A nanobody against an NAD(P)-binding protein from Odoribacter splanchnicus

The surface this nanobody covers is a patchwork of loops, short stretches of helix and a little strand, where a neighboring leucine and methionine lie among charged and polar side chains. It belongs to our target, an NAD(P)-binding domain-containing protein from Odoribacter splanchnicus. Every structure and binding outcome we discuss comes from computer prediction rather than measurement.

Here is the target: MKITIIGAGNIGGAIARGLVRGGVFNASDITCTDLMQANLDRLLSADACFNVSQDNPTAIQGADLVVIAVKPWRVEAVIDEIRGALDYERQSVVSVAAGIPFERLLRYFTKDAVTRYLPCS

And here is the starting nanobody: QVQLVESGGGVVQAGGSLRLSCAASGSTSNIVRMAWYRQAPGNVRRLVAAILVSSGSTNYEDSVRGRFTISRDNAENTVSLQMNSLKPEDTAIYYCNVQKSDEENDEYYESWGQGTQVTVSS

The predicted pose of the binder on its target:
Amino acid sequence: MKITIIGAGNIGGAIARGLVRGGVFNASDITCTDLMQANLDRLLSADACFNVSQDNPTAIQGADLVVIAVKPWRVEAVIDEIRGALDYERQSVVSVAAGIPFERLLRYFTKDAVTRYLPCS
Amino acid sequence: QVQLVESGGGVVQAGGSLRLSCAASGSTSNIVRMAWYRQAPGNVRRLVAAILVSSGSTNYEDSVRGRFTISRDNAENTVSLQMNSLKPEDTAIYYCNVQKSDEENDEYYESWGQGTQVTVSS
């Protein structure tokens, strides 16, 4: 299962690291986006296996799940940006900007959880 | 506090061309992305094209790829959209958009133009 997290600031970065720490995903299954390269560099310094991008429409290609992890006032603009690139029949989109707890996000994946300890490939 | 003024819209026959321009003024430091969106009558607004300021990398909606070209003009605070081989389905209000970064507060700010009408008659 491939996931793209839009927004790699404090919230999106914590989600990405938490998904790996919880054994739900390998870092290589996660793509994180941000326009600020510093946010992406910080994420890569925590785990070099994360995929990163500065372009949201490109980054969602091939993802099974798209997580919108930007501030609430930016959610509409992100949706406007990516709606034309989404595969509605195959991709799920969730937003955490409106206060969805990180623990609830993790439970969405419990039946799909696979523990992996492999290096980046 | 970025002001955006679009120009270049109008009425054109199918197969024709238009060039949209958007001038950014005001507090233009830390602009990291410039883009064009469009909203057709009765539809939601969607991305047409974007350009990243630092790399010059571009991205296009599939329906316009190969026909539209986004570019930054000589004054780096101006973004243009060259629209060739126009089709009636390109009829929409086109909006200029910029994103500024605020690294200190880990935030982004968006500014939108008022929009310019493009009408493509068959």

We number residues sequentially along each chain, without an antibody numbering scheme. At the outset, the binder's CDR3 loop lies over target Asp34, Leu35 and Met36 and reaches target Asn39, Lys71 and Arg74. CDR1 meets target Leu35 and Glu81, CDR2 meets target Gln54, Asp55 and Pro57, and the framework rests against target Asp80, Glu81 and Arg83. All substitutions are in the binder, and each variant is built on and compared with the parent, the best design so far.

1. Binding to the target under Leu52 to Ile and Asp106 to Gln is predicted to improve. In CDR2, isoleucine sits against target Gln54 as leucine did. In CDR3, glutamine keeps the hydrogen bond to target Asn39 while shedding a negative charge. Elsewhere, binder Tyr108 stops packing against target Asp34. These contacts do not explain the gain, and we cannot credit either substitution alone. Both carry forward in the new parent.

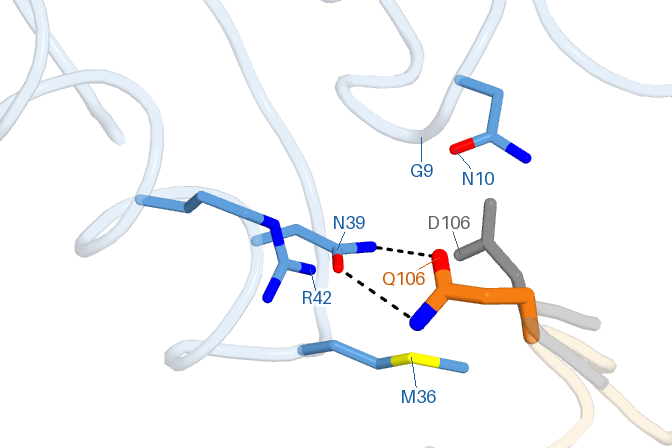
Asp106 to Gln near target Asn10, Met36, Asn39 and Arg42, with the old side chain gray, the new one orange and target residues blue. The close-ups each come from a single predicted structure, whose polar contacts are dashed; the text counts only contacts that most of the models share.

2. Predicted binding by the Val32 to Ile variant trails far behind that of the parent. Val32, in CDR1, nestles against target Leu35, but with isoleucine the binder cannot be placed with confidence. Since the chemistry is so similar, we might infer that there is little room for even one more carbon.

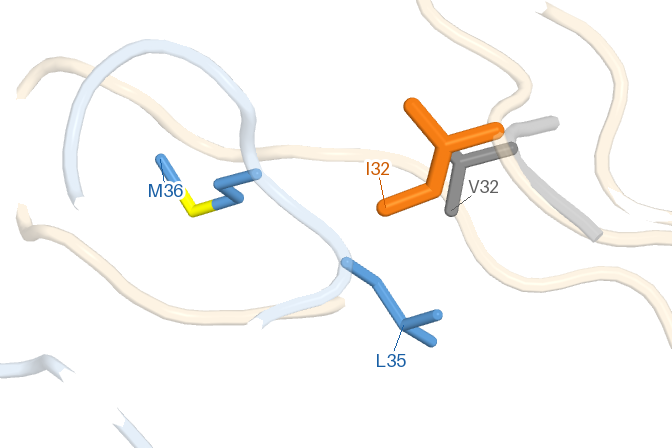
Val32 to Ile beside target Leu35 and Met36.

3. The bottom line on Glu103 to Gln with Gln106 to Tyr is much poorer predicted binding. In the parent's CDR3, Glu103 leans on target Met36 and Gln106 hydrogen-bonds to target Asn39. The variant has no reliable docking arrangement. The lost charge at 103 or the bulky ring at 106 could be responsible, and we cannot separate them.

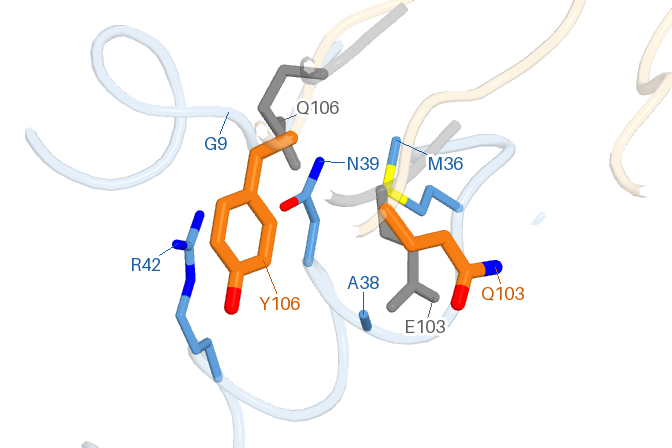
Gln106 to Tyr and Glu103 to Gln, with target Met36, Ala38, Asn39 and Arg42.

4. Once Ile52 to Phe and Tyr108 to Asp are introduced, the nanobody is expected to become a far weaker binder. Ile52 lies against target Gln54, while Tyr108, in CDR3, hydrogen-bonds to target Asp34 and packs against target Leu35, Met36 and Arg74. No trustworthy complex emerges. Aspartate would remove the ring and bring a like charge toward target Asp34, though the larger residue at 52 may also contribute.

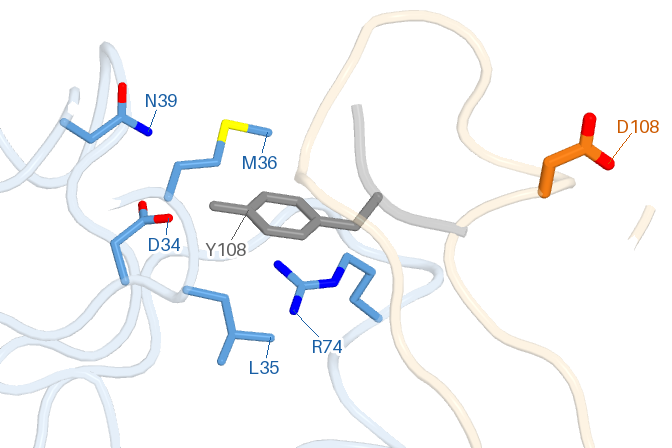
Tyr108 to Asp, overlaid on the earlier design's pose, among target Asp34, Leu35, Met36, Asn39 and Arg74.

5. Introducing Val32 to Arg and Tyr108 to Arg will, by prediction, sharply lower binding. Both original side chains touch target Leu35, and without them the binder's position is uncertain. Long, charged arginines probably suit that nonpolar patch poorly, and the one at 108 could be repelled by target Arg74. Either substitution might be enough.

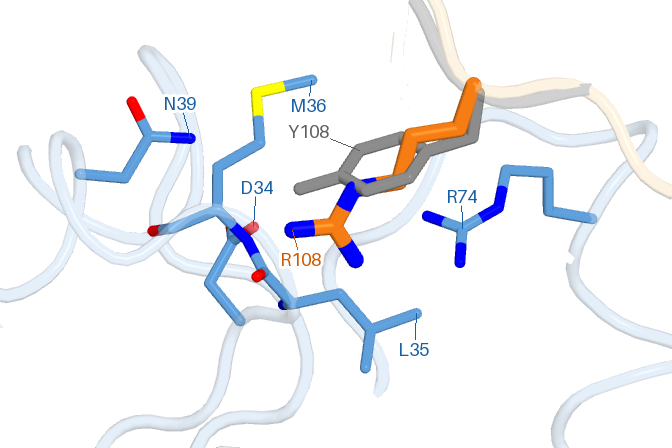
Tyr108 to Arg, set onto the earlier design's pose, with target Asp34, Leu35, Met36 and Arg74.

6. Binding under Ser55 to Glu is computed to be severely impaired. This CDR2 serine only grazes target Gln54, yet the glutamate variant yields no dependable pose. So light a contact does not explain the loss, though added length or charge may be unwelcome at this edge.

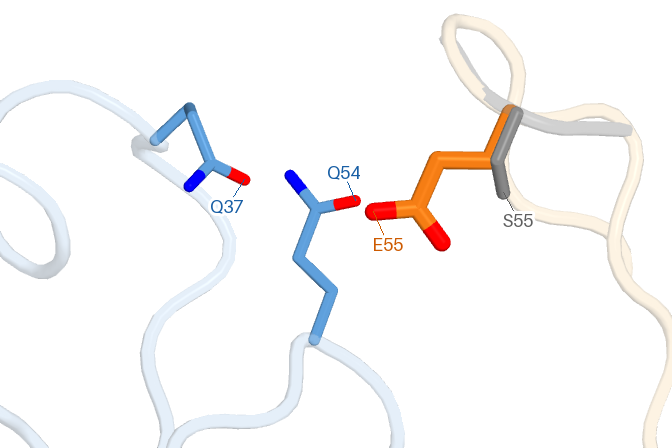
Ser55 to Glu, superimposed on the earlier design's pose, near target Gln37 and Gln54.

7. Modelled binding by the Tyr108 to Phe variant falls well short of the parent's. Phenylalanine keeps the ring that lay against target Leu35, Met36 and Arg74, but lacks the hydroxyl to bond with target Asp34. The complex is no longer confidently predicted, which suggests that the ring alone is not enough.

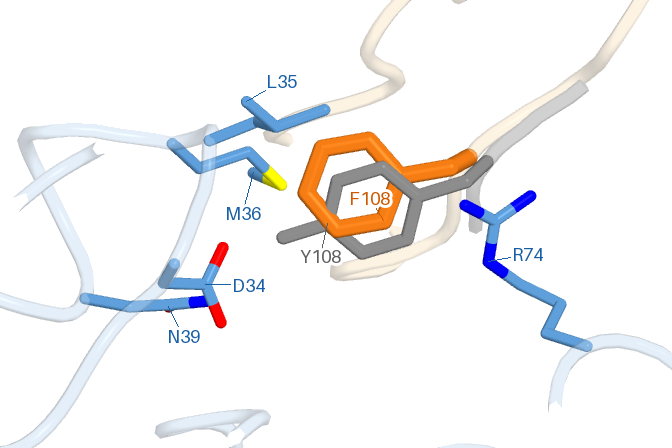
Tyr108 to Phe among target Asp34, Leu35, Met36, Asn39 and Arg74.

8. For Ser101 to Thr, the bottom line is improved predicted binding. In CDR3, serine touched target Met36, and threonine, with its extra methyl, reaches target Leu35 as well. Binder Tyr108 gives up target Leu35, regains its packing on target Asp34 and adds a hydrogen bond to target Asn39, while binder Glu103 picks up target Ala38. The closer fit apparently outweighs losing the salt bridge from binder Glu107 to target Lys71 and the backbone hydrogen bond from binder Arg45 to target Arg83. Thr101 joins Ile52 and Gln106 in the parent.

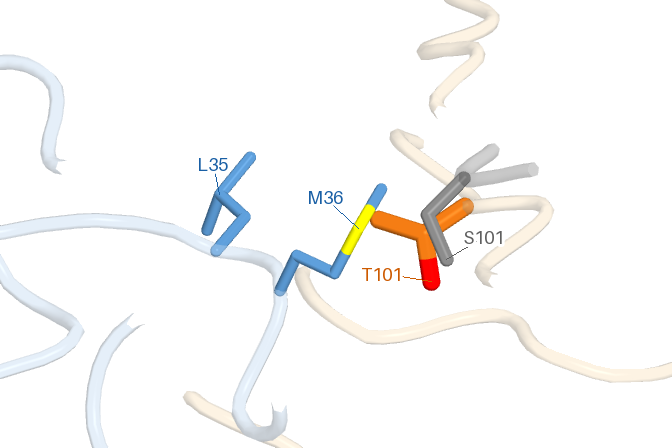
Ser101 to Thr beside target Leu35 and Met36.

9. With Gln99 to Glu and Glu103 to Arg in place, the nanobody becomes a much weaker binder in the prediction. Within the parent's CDR3, Gln99 rests on target Leu35, and Glu103 on target Met36 and Ala38. The variant cannot be docked convincingly. Adding one charge and reversing another could disturb the loop, but we cannot say which matters more.

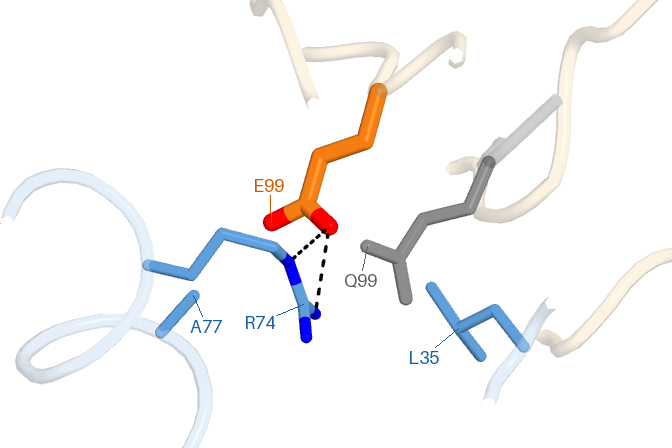
Gln99 to Glu near target Leu35, Arg74 and Ala77.

10. Introducing Arg33 to Asn is expected to lower binding steeply. This CDR1 arginine does double duty, lying against target Leu35 and forming a salt bridge with target Glu81. Short, neutral asparagine offers neither the reach nor the charge, which plausibly explains why no credible pose is found.

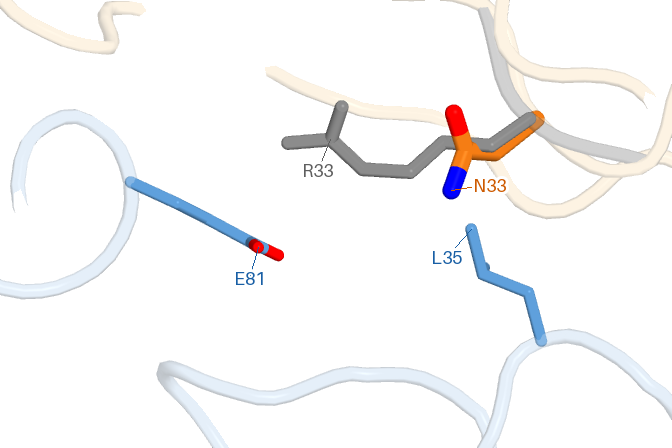
Arg33 to Asn, placed on the earlier design's pose, with target Leu35 and Glu81.

11. Predicted binding under Val32 to Tyr and Tyr108 to Leu is heavily impaired. Val32 abuts target Leu35, and Tyr108 now hydrogen-bonds to target Asp34 and Asn39 while packing on target Asp34, Met36 and Arg74. The variant's placement is unresolved. Tyrosine may crowd position 32, and leucine's side chain cannot hydrogen-bond, so both are suspects.

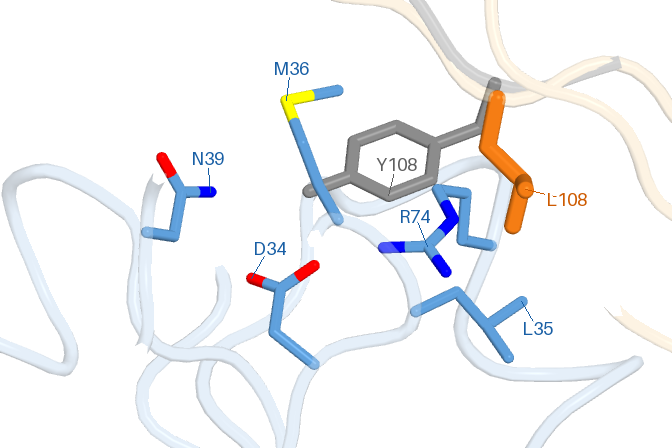
Tyr108 to Leu, overlaid on the earlier design's pose, with target Asp34, Met36, Asn39 and Arg74.

12. Computed binding by the Tyr108 to Phe variant, now with Thr101 present, lags far behind the parent's. This time we have a pose to inspect. The ring packs against target Leu35, Met36 and Arg74, but the contacts with target Asp34 and Asn39 are gone, and binder Glu103 leaves target Ala38. Only a hydroxyl has been removed, so its hydrogen bonds very likely help anchor the loop.

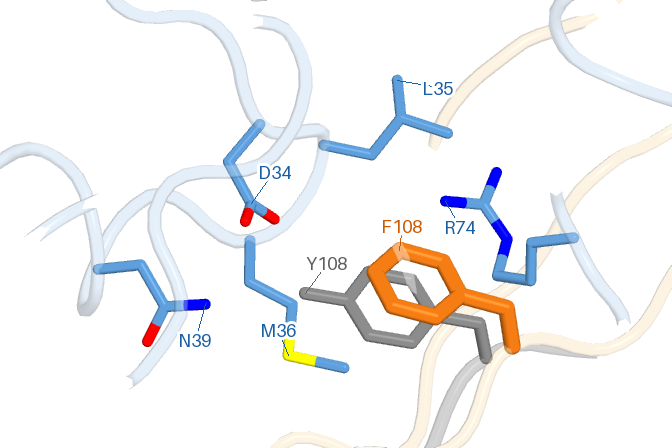
Tyr108 to Phe surrounded by target Asp34, Leu35, Met36, Asn39 and Arg74.

13. The bottom line on Tyr108 to Ser is far poorer modelled binding, with no well-defined complex. Serine has a hydroxyl, but no ring to carry it out to target Asp34 and Asn39 or to cover target Met36 and Arg74. Taken with phenylalanine, this suggests that the site needs both parts of tyrosine.

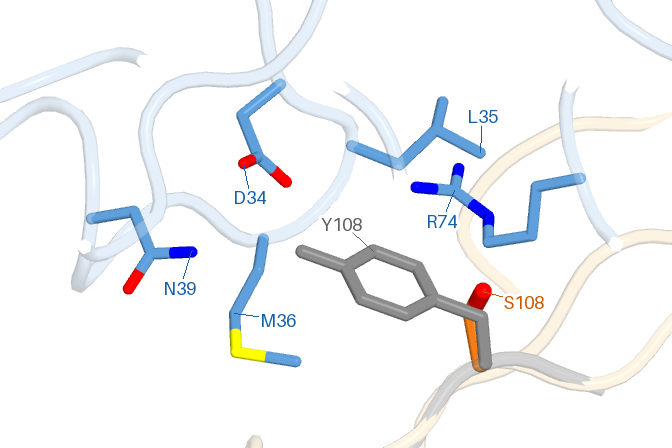
Tyr108 to Ser, mapped onto the earlier design's pose, among target Asp34, Met36, Asn39 and Arg74.

14. Once Asp102 to Ser is introduced, the nanobody is predicted to bind about as tightly as before. Either side chain at this CDR3 position merely brushes target Met36, so the negative charge seems dispensable. With nothing gained, the parent keeps Asp102.

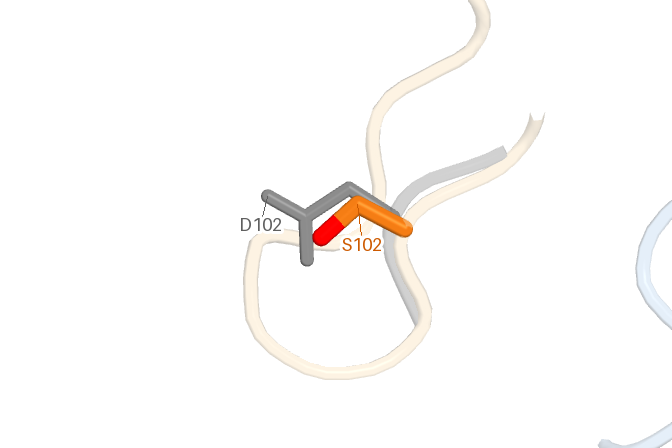
Asp102 to Ser, with no target residue close enough to be drawn.

15. Introducing Asp102 to Phe will lower binding greatly, according to the prediction. Aspartate's faint touch on target Met36 gives way to no consistent contact. That hardly accounts for the drop. Since serine is tolerated, perhaps a large, exposed hydrophobic ring upsets the loop's shape.

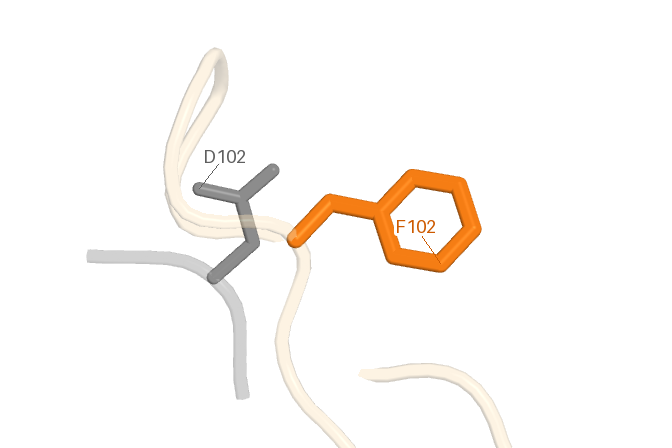
Asp102 to Phe, with no target residue within drawing distance.

16. Binding under Gln99 to Glu and Glu103 to Pro is expected to be impaired. Glu99 stays against target Leu35 and gains a salt bridge to target Arg74, but Pro103 loses target Ala38 and scarcely reaches target Met36. Lost packing or proline's rigid backbone may outweigh the new bridge. Glu99 is not tested alone, so its own effect remains open.

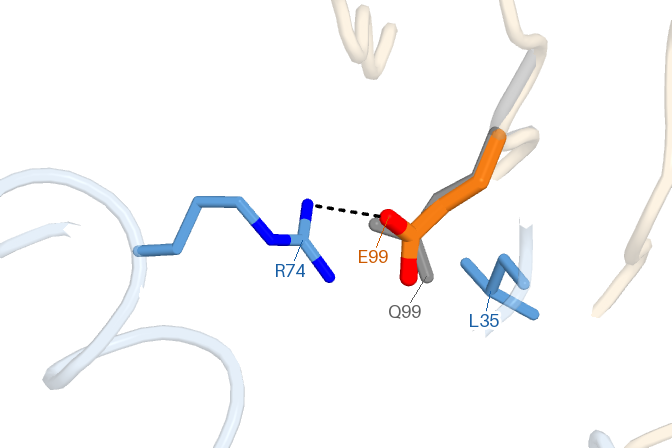
Gln99 to Glu with target Leu35 and Arg74.

17. Predicted binding by the Thr101 to Ser, Gln106 to Asp variant trails the parent's. Both substitutions restore starting residues. In the parent, Gln106 by now only skims target Met36, Asn39, Arg42 and Lys71, whereas Asp106 hydrogen-bonds to target Asn39 and the backbone of target Asn10. Binder Arg45 and Glu107 recover their bonds, and binder Tyr108 bonds to the backbone of target Leu35. But Ser101 lets go of target Leu35, binder Glu103 of target Ala38, and binder Tyr108 of target Asn39. This fits the earlier gain from threonine alone, though a role for position 106 cannot be excluded.

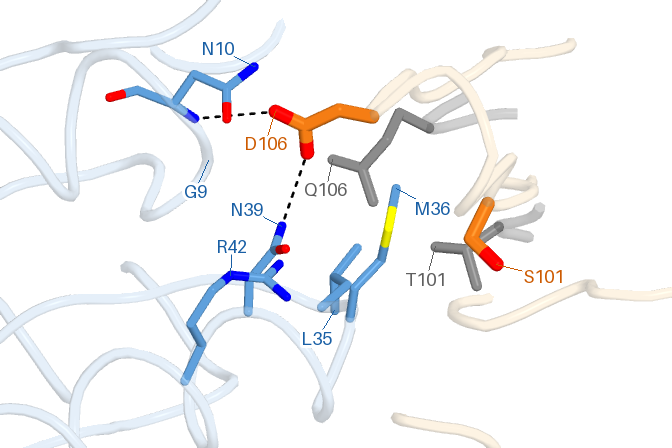
Gln106 to Asp and Thr101 to Ser, with target Asn10, Leu35, Met36, Asn39 and Arg42.

18. For Asn59 to Ala, the bottom line is much poorer computed binding. In CDR2, Asn59 hydrogen-bonds to target Asp55 and packs against it and target Pro57. Alanine makes only glancing contact with target Pro57 and Glu81. Losing the amide probably loosens this side of the interface.

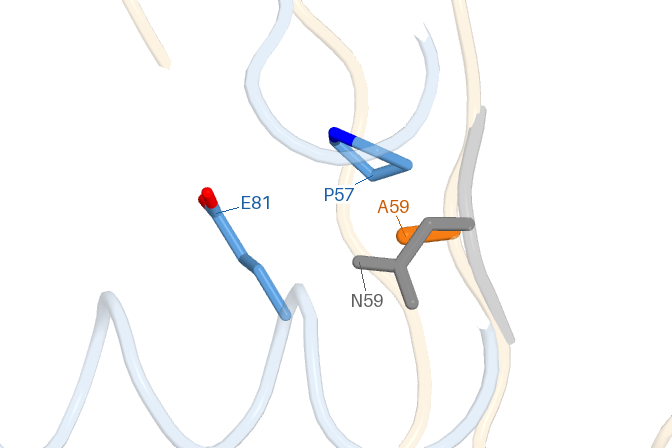
Asn59 to Ala, with the old binder laid onto the new pose, near target Pro57 and Glu81.

The best design overall is variant 8, which carries Leu52 to Ile, Ser101 to Thr and Asp106 to Gln. It is predicted to bind far better than the starting nanobody, with a confidently modelled interface.

Here is its sequence: QVQLVESGGGVVQAGGSLRLSCAASGSTSNIVRMAWYRQAPGNVRRLVAAIIVSSGSTNYEDSVRGRFTISRDNAENTVSLQMNSLKPEDTAIYYCNVQKTDEENQEYYESWGQGTQVTVSS

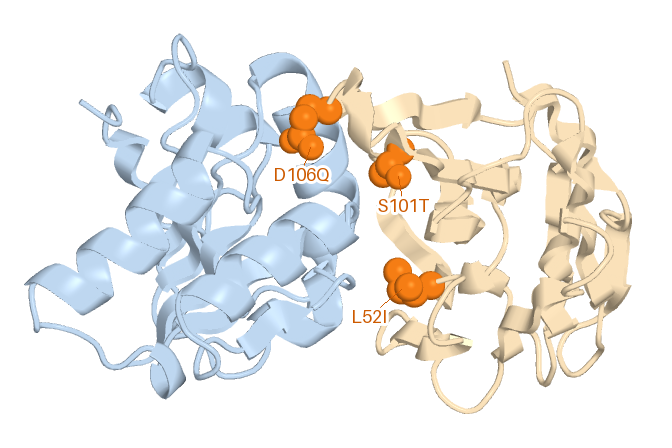
The final complex, with the target pale blue, the binder pale orange and side chains that differ from the start as orange spheres.

So what does this target want from a binder? The predictions favor a close fit over target Leu35 and Met36, with small, branched side chains at binder positions 32 and 101, valine and threonine respectively. They favor tyrosine at 108, with its ring against target Met36 and Arg74 and its hydroxyl available to target Asp34 and Asn39. They also favor a long, positive arginine at 33 for target Glu81, and a hydrogen-bonding asparagine at 59 for target Asp55.

The evidence is less direct for binder Ile52, Gln99, Glu103 and Gln106, which change only in combination. Binder Tyr37, Val44, Arg46 and Leu47 supply untested framework packing against target Asp80, Glu81 and Arg83.

The predictions argue against enlarging binder position 32, shortening 33 or 59, placing glutamate at 55, or giving up either the ring or the hydroxyl at 108. At 102 they accept a small polar residue but disfavor phenylalanine. And they caution against judging a design by its new salt bridges or hydrogen bonds, since variants that gain them can still be predicted to bind less well when the fit around target Leu35 and Met36 suffers.